# Antibody contacts on a bacterial PI-PLC Y-box domain-containing protein

The antibody Fv covered a surface of strands and adjoining loops on its target, a bacterial PI-PLC Y-box domain-containing protein. Exposed tyrosines, a tryptophan and a histidine lay there among aliphatic and charged side chains.

Target sequence: MDFNKKLMFEYKNYKGEVSLRHVYPQGIRYGSTEWHPEEQWLLKAWDYAKGDYREFAMKDILEFM

Starting Fv: VH: QVQLVQSGAEVKKPGSSVKVSCKASGGSINKFIVSWVRQAPGQGLEWMGWIFGKLNDTNYAQKFQGRVIITADESSNTAYMELNSLKSEDTAVYYCAKSRVVASDDDATYLSLILDIWGQGTMVTVSS VL: DIVLTQTPLSLPVSLGDQASISCRSSQSLLNSYASSLLHWYLQKPGQSPKLLIYKVSNRASGVPDRFSGSGSGTDFTLKISRVEAEDLGVYFCSQNLFDSPGTFGAGTKLELK

Here is the predicted structure of the unmutated complex.
């Protein structure tokens, strides 16, 4: 994963819905969040659609474009 | 409200480079996407590329890949577009524009940029 | 490569006329979602372009309601219900994707007869 360029991937949300995400990756960490209580690999990235940082469960990233 | 003021007109020789500045006021240049568009005399509009200065993330139109460099400087609140290896067909008015992301649908399947605030334009003339 | 074809290239009108400008994409985008990313700009004489309508039919801030946009697929239309002197200029349609090159139509010049 290149942290010096934007990334596009299909992502499965907590409802099982798949959508395309346009992000700029910032880093990965092993841990948990309010939305992901079990410890796992999380991708922190700027989400261009939302205009803010988000964390994505890497297991829920289905396909990189 | 954000305003964009561009550098003055330039006359250049073929093979040289030009660097056009785009200074923001009323907001930080790094907090929005800046797009660059040009318009040859009597012609339509042509996309060149964009920068999101917060992340130093850029995108260039394929036609200009390798010739254009777009940068943003937070300390001067200014974006720049540098075009190298100038040719006579590069004679145009060059615009910077504050851009906003819009989505095709609620799930943001596709994203697009709209250019909602434009600079006044910079005429660049390339002649021998 | 997507080409946006505007018709007519020149539209002579009298003040108070209705005006209609067409923008056609050379091919449908990958799916119907991307086709909604069609925008309109107006460039008045001696001025920078200004955003007029985005995503087919949404008017930009300060744009009067006599401007309306419609269309889907490959065919899009901008309408002006009553042309005023301040509406004269060149209208450009545009389609772009965030992660690929954008394009503009060649423009339609709205001018007095």
């Amino acid at each position: 994963m290149d942290f010096n360029k934007k990334l596009m991937f299909e992502y499965k949300n907590y409802k099982g819905e798949v959508s395309l995400r346009h992000v700029y990756p910032q880093g990965i960490r092993y841990g948990s969040t309010e939305w992901h209580p079990e410890e796992q690999w999380l991708l922190k990235a700027w989400d261009y659609a939302k205009g803010d940082y988000r964390e994505f469960a890497m297991k829920d990233i289905l396909e990189f474009m | 409200q954000v305003q964009l003021v561009q550098s003055g007109a330039e006359v250049k020789k073929p093979g040289s480079s030009v660097k056009v500045s785009c200074k923001a006021s009323g907001g930080s240049i790094n907090k929005f996407i800046v797009s660059w568009v040009r318009q040859a005399p009597g012609q339509g509009l042509e996309w060149m590329g964009w920068i999101f200065g917060k992340l130093n993330d850029t995108n260039y139109a394929q036609k200009f890949q390798g010739r254009v460099i777009i940068t943003a400087d937070e300390s001067s609140n200014t974006a720049y577009m540098e075009l190298n290896s100038l040719k006579s067909e590069d004679t145009a008015v060059y615009y910077c524009a504050k851009s906003r992301v819009v989505a095709s649908d609620d799930d943001a399947t596709y994203l697009s940029l709209i250019l909602d605030i434009w600079g006044q334009g910079t005429m660049v003339t390339v002649s021998s | 490569d997507i080409v946006l074809t505007q018709t007519p290239l020149s539209l002579p009108v009298s003040l108070g006329d209705q005006a209609s400008i067409s923008c056609r994409s050379s091919q449908s985008l990958l799916n119907s979602y991307a086709s909604s990313l069609l925008h309109w700009y107006l460039q008045k004489p001696g001025q920078s372009p200004k955003l007029l309508i985005y995503k087919v039919s949404n008017r930009a801030s300060g744009v009067p309601d006599r401007f309306s946009g419609s269309g889907s697929g490959t065919d899009f239309t901008l309408k002006i219900s009553r042309v005023e002197a301040e509406d004269l200029g060149v209208y450009f349609c545009s389609q772009n994707l965030f992660d690929s090159p954008g394009t503009f139509g060649a423009g339609t010049k709205l001018e007095l007869k």

All structures and effects on binding described here came from computation, with no experimental measurement. Residues are numbered sequentially along each chain, and antibody residues are marked heavy or light. Each design was made from the baseline, the best design up to that point, and compared with it.

## The aromatic patch and its surroundings

The first design, heavy F52Y, T58I and L111K with light F98L, ranked far lower than the starting Fv. Heavy F52, heavy L111 and light F98 had surrounded target Y48, while heavy T58 had hydrogen-bonded through its backbone to target K6. The mutant could not be placed reliably. A new charge and a smaller side chain beside Y48 may have spoiled the nonpolar packing, but no single mutation could be blamed.

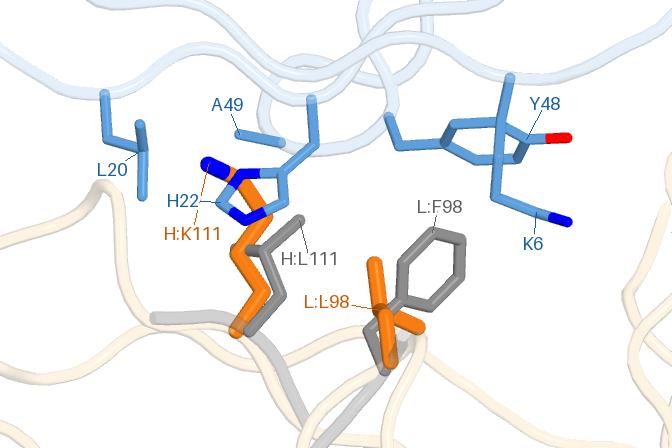
Heavy L111K and light F98L are overlaid on the earlier pose near target H22, Y48 and A49, with old side chains gray, new ones orange and target residues blue. Here and below, any dashes link polar atoms that lie close in one sampled model; the description keeps to bonds found in a majority of the models.

Combining heavy L55A, D57S and D107Y with light F98W was predicted to be severely damaging. Heavy L55 had rested on target Y24 and W46, and heavy D57 had formed a salt bridge with target K6 and a hydrogen bond to Y48. Heavy D107 had only grazed the surface. No dependable pose emerged, though alanine would offer less packing area and serine could not supply the charge.

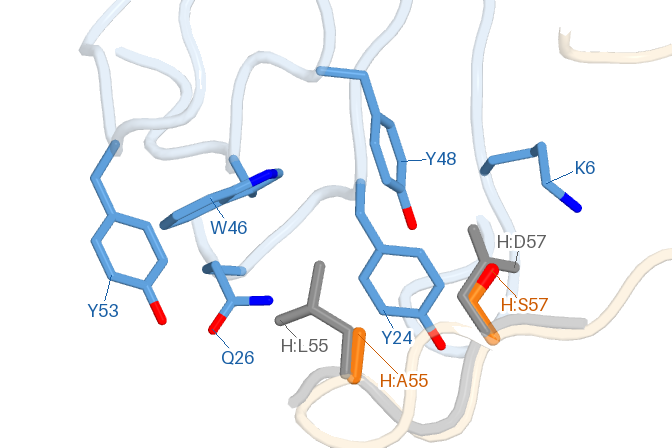
Heavy L55A and D57S are laid onto the earlier pose beside target K6, Y24, W46 and Y48.

Heavy F52Y with Y110Q ranked lower. Heavy F52 had lain against target W46 and Y48, whereas heavy Y110 had only brushed target H22. The new binding geometry was uncertain. An added hydroxyl may have been awkward among the aromatic rings, although the glutamine could also have contributed.

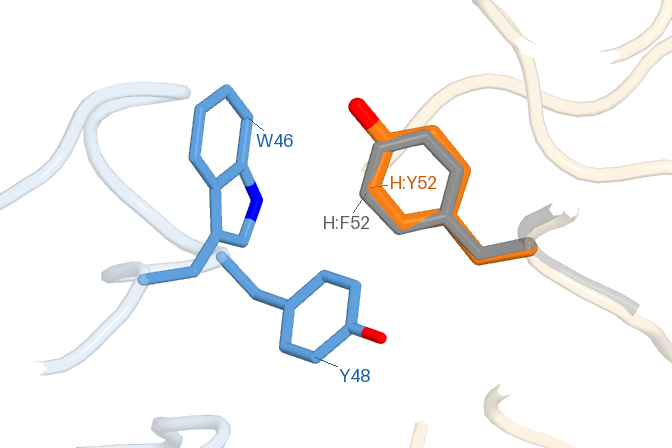
Heavy F52Y is shown with target W46 and Y48.

Light F98Q alone was predicted to destabilize the complex greatly. The phenylalanine had packed against target Y48, and with glutamine the antibody had no convincing placement. This isolated light position 98 as sensitive, probably because a flexible polar amide could not replace a broad nonpolar ring.

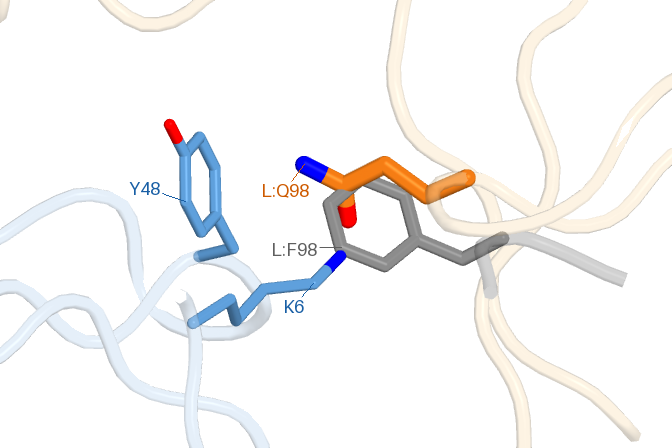
Light F98Q appears beside target K6 and Y48.

Heavy D57E, T109V and L111S plus light F98V were expected to hurt badly. The new contacts could not be established. Serine and valine would shrink side chains that had met target Y48, and glutamate, despite keeping the charge, might have been too long to engage target K6 and Y48 as heavy D57 had. The starting Fv remained the baseline.

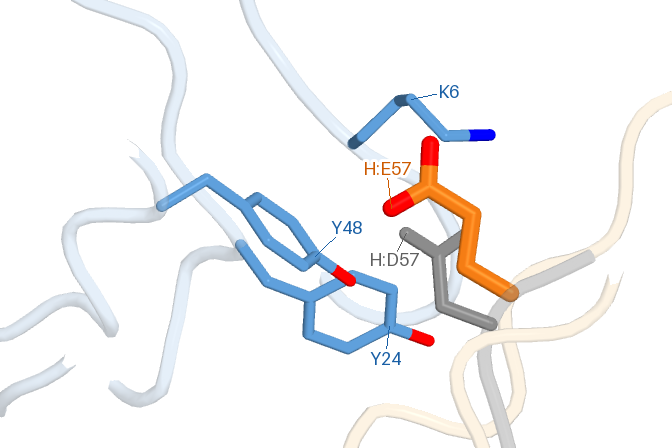
Heavy D57E is superimposed on the earlier pose with target K6, Y24 and Y48.

## CDR-H3, CDR-H2 and the light-chain loops

Heavy T109S with light S32K ranked higher and became the baseline. Serine at heavy 109 skimmed target L20 and H22 just as threonine had, and neither residue at light 32 made a lasting contact. The contacts did not explain the gain.

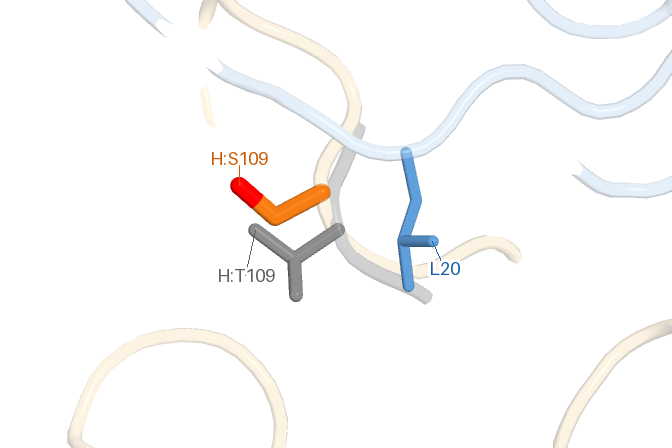
Heavy T109S is drawn next to target L20.

Heavy K54R, L55F, V101Q and L111Y together were predicted to be damaging. Heavy R54 hydrogen-bonded to target Y53, heavy F55 and Y111 kept their predecessors' partners, and heavy Q101 made only glancing contact. The pose shifted, however. Light D99 gained a salt bridge with target K6, while heavy W50 and T58 lost their hold on that lysine and heavy D57 left target Y24. The bulkier side chains may have displaced CDR-H2.

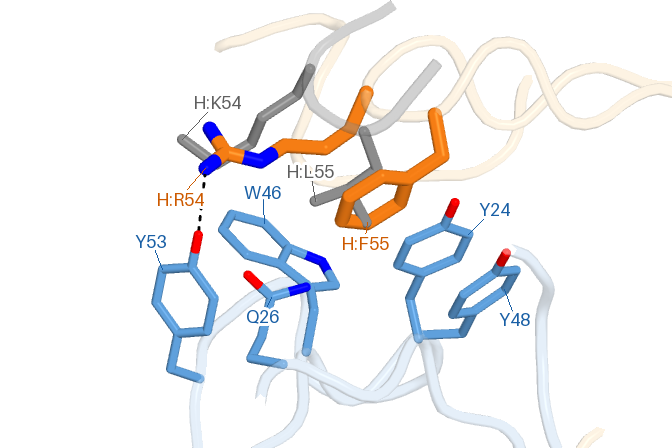
Heavy L55F and K54R are shown among target Y24, W46 and Y53.

A design carrying heavy I33F and F52L with light F98Y and D99E ranked far below the baseline. The first three positions had all bordered target Y48, and light D99 had leaned on target M8. With no trustworthy pose, one could only infer that the space around Y48 accommodated this much reshaping poorly.

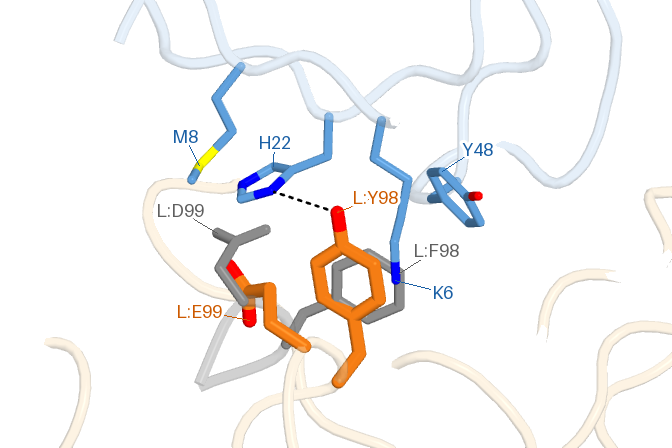
Light F98Y and D99E appear with target K6, M8, H22 and Y48.

Heavy D106P with light D99L was predicted to destabilize the complex strongly. Heavy D106 had lacked a steady partner, and light D99 had touched target M8. Leucine might seem a natural neighbor for methionine, but the model settled on no clear arrangement. Proline could have distorted CDR-H3, or leucine could have disturbed CDR-L3.

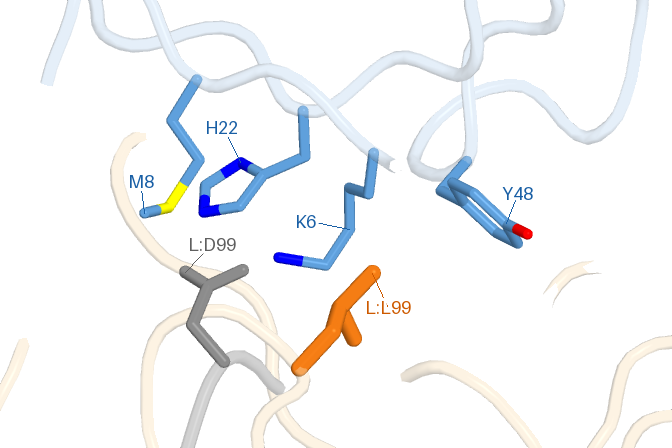
Light D99L is displayed near target K6 and M8.

The single mutation heavy L55M was predicted to be advantageous and was carried forward. Methionine preserved leucine's packing on target Y24 and W46 and also reached Q26 and Y53. Its longer, unbranched side chain probably followed this largely aromatic surface more closely.

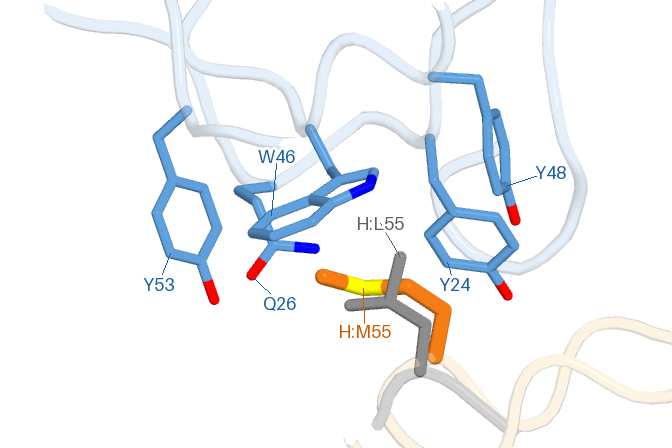
Heavy L55M is shown against target Y24, Q26, W46 and Y53.

## The strands around target E10 and L20

Heavy A108H with Y110G was expected to help, and both mutations joined the baseline. Where alanine had barely reached target L20, heavy H108 formed a backbone-to-backbone hydrogen bond with it. Heavy G110 lightly touched target H22, and heavy S109 now packed on L20. Light K32 gained a salt bridge and light Y33 a hydrogen bond with target E10, although heavy M55 lost target Q26. Since the bond from H108 used main-chain atoms, the benefit may have come from loop shape, with glycine letting CDR-H3 settle along the strand.

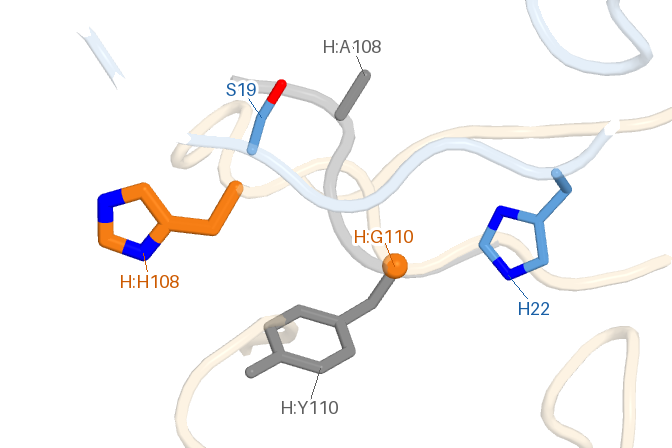
Heavy A108H and Y110G are shown near target S19 and H22, with the old antibody laid onto the new pose.

Heavy H108G and S109T with light K32S and D99Y ranked much lower. The hydrogen bonds to the backbone of target L20 disappeared, and heavy G108 bonded to target H22 instead. Light S32 could not keep the salt bridge with target E10, and light Y33 also let go of that glutamate. New contacts formed, including light Y99 with target K6 and heavy D107 with target S19, but apparently did not make up for the losses.

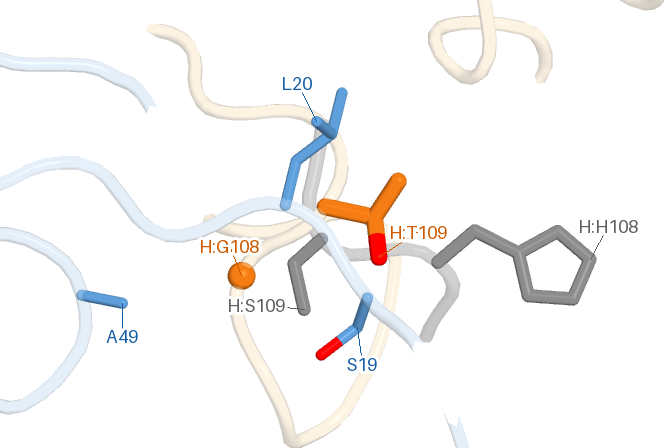
Heavy S109T and H108G are drawn with target S19, L20 and A49.

Heavy K54N, M55F and S109R with light D99P were predicted to stabilize the complex, and all four were kept. Heavy N54 gave up most of the lysine's packing, while heavy F55 covered target Y24, Q26, W46 and Y53. Heavy R109 exchanged contacts with target L20 for packing on S19 and R21, despite the nearby positive charges of target R21, K50 and R54. Light P99 met target K6 in place of M8, and the backbone of light F98 gained a hydrogen bond to target H22.

Proline may have held CDR-L3 in a useful shape. Heavy F55 had earlier appeared in a lower-ranked design beside heavy R54, so its value may have depended on its neighbors. None of these contributions was isolated.

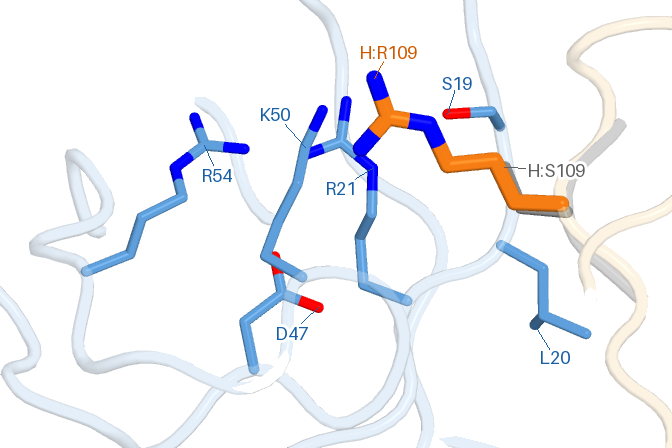
Heavy S109R is shown amid target S19, R21, D47, K50 and R54.

Heavy N54F with light Y33F was predicted to be highly damaging. Heavy F54 gained packing on target W46. Light F33 still lay against target L20 and M65 but, lacking the hydroxyl, no longer bonded to E10, and heavy R109 lost its packing on target R21. The missing hydrogen bond was a plausible cause, though a bulky ring at heavy 54 could also have mattered.

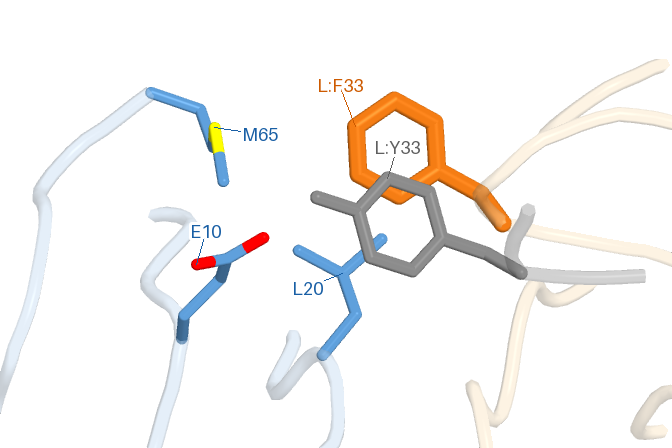
Light Y33F appears with target E10, L20 and M65.

Pairing heavy R109T with light Y33D was expected to hurt. Threonine only grazed the strand on which arginine had packed. Light D33 kept none of the tyrosine's contacts with target E10, L20 and M65, and the salt bridge from light K32 to E10 also broke. A short acidic side chain probably suited neither the glutamate nor its nonpolar neighbors.

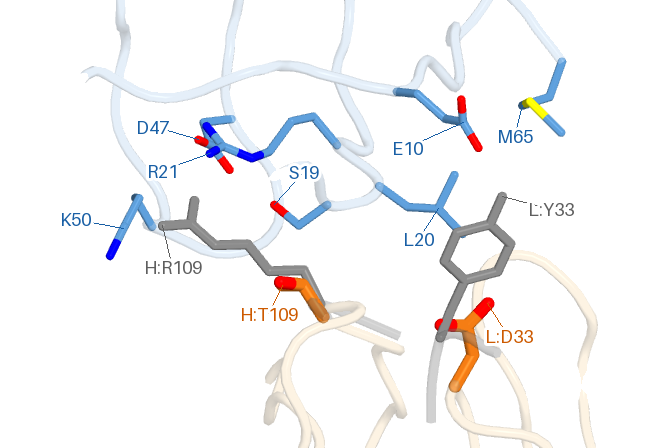
Heavy R109T and light Y33D are shown with target E10, S19, L20, R21 and M65.

## The loops around target K6 and Y48

Light F98Y with P99S ranked far lower than the baseline. Light F98 had packed against target H22 and Y48, and light P99 against target K6. The mutant's position could not be determined with confidence. The hydroxyl may have fitted poorly, or serine may have loosened the loop.

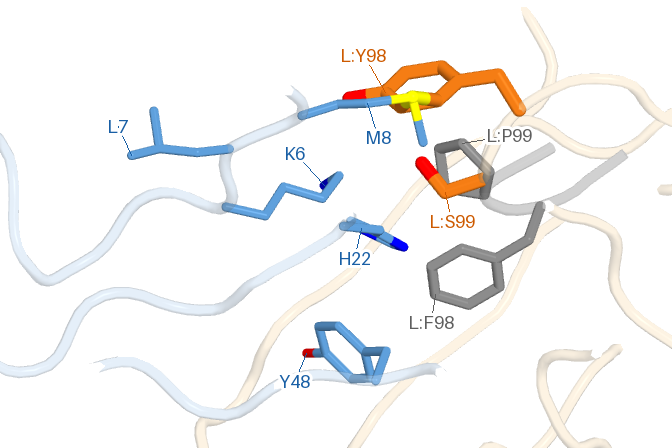
Light F98Y and P99S are drawn near target K6, H22 and Y48.

Heavy I33L, D57G and R109H with light K32R were predicted to destabilize the complex severely. The replaced residues had all contacted the target: heavy I33 at Y48, heavy D57 at K6, Y24 and Y48, heavy R109 at S19 and R21, and light K32 at E10. No reliable pose remained. Losing the aspartate's salt bridge and hydrogen bond was a reasonable explanation, although heavy D57 was never mutated alone.

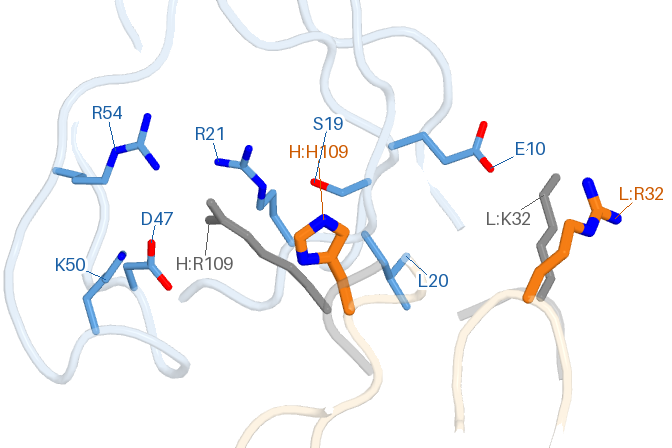
Heavy R109H and light K32R are overlaid on the earlier pose near target E10, S19 and R21.

## The whole interface

The best design carried heavy K54N, L55F, A108H, T109R and Y110G with light S32K and D99P. It ranked far higher than the starting Fv, and its interface was predicted with confidence.

Final Fv: VH: QVQLVQSGAEVKKPGSSVKVSCKASGGSINKFIVSWVRQAPGQGLEWMGWIFGNFNDTNYAQKFQGRVIITADESSNTAYMELNSLKSEDTAVYYCAKSRVVASDDDHRGLSLILDIWGQGTMVTVSS VL: DIVLTQTPLSLPVSLGDQASISCRSSQSLLNKYASSLLHWYLQKPGQSPKLLIYKVSNRASGVPDRFSGSGSGTDFTLKISRVEAEDLGVYFCSQNLFPSPGTFGAGTKLELK

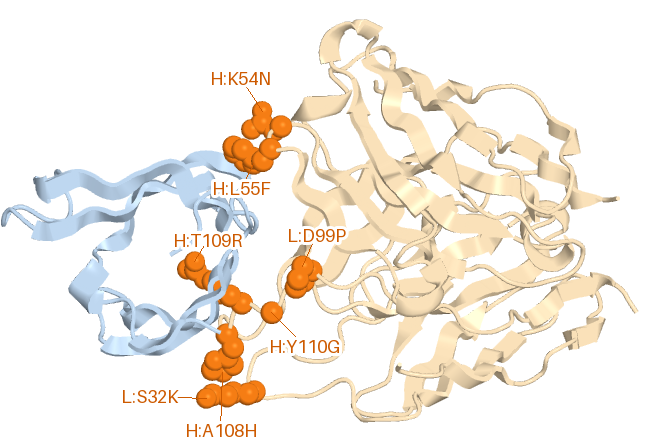
The final complex is shown with the target pale blue, the antibody pale orange and the side chains that differ from the start as orange spheres.

The predictions favored a nonpolar enclosure for target Y48, built from heavy I33, F52 and L111 and light F98. The evidence was clearest for phenylalanine at light 98, since every design that replaced it ranked far lower, including one with no other mutation. Nearby, they favored a large hydrophobic residue at heavy 55 spanning target Y24, W46 and Y53: methionine on its own, or phenylalanine in a combination that included asparagine at heavy 54.

Around this core, the favored design held target K6 with an aspartate at heavy 57, hydrogen bonds from heavy T58 and N59, and packing from heavy W50 and light P99. It met target E10 with a lysine at light 32 and a tyrosine at light 33. Its CDR-H3, with glycine at heavy 110, paired the backbone of heavy H108 with target L20 and laid the long side chain of heavy R109 along the same strand.

The predictions argued against small or polar replacements in the enclosure around target Y48, against replacing heavy D57, and against giving up the bonds to target E10 for extra packing elsewhere. Most of these preferences came from combined mutations, so they applied more firmly to groups of contacts than to individual residues.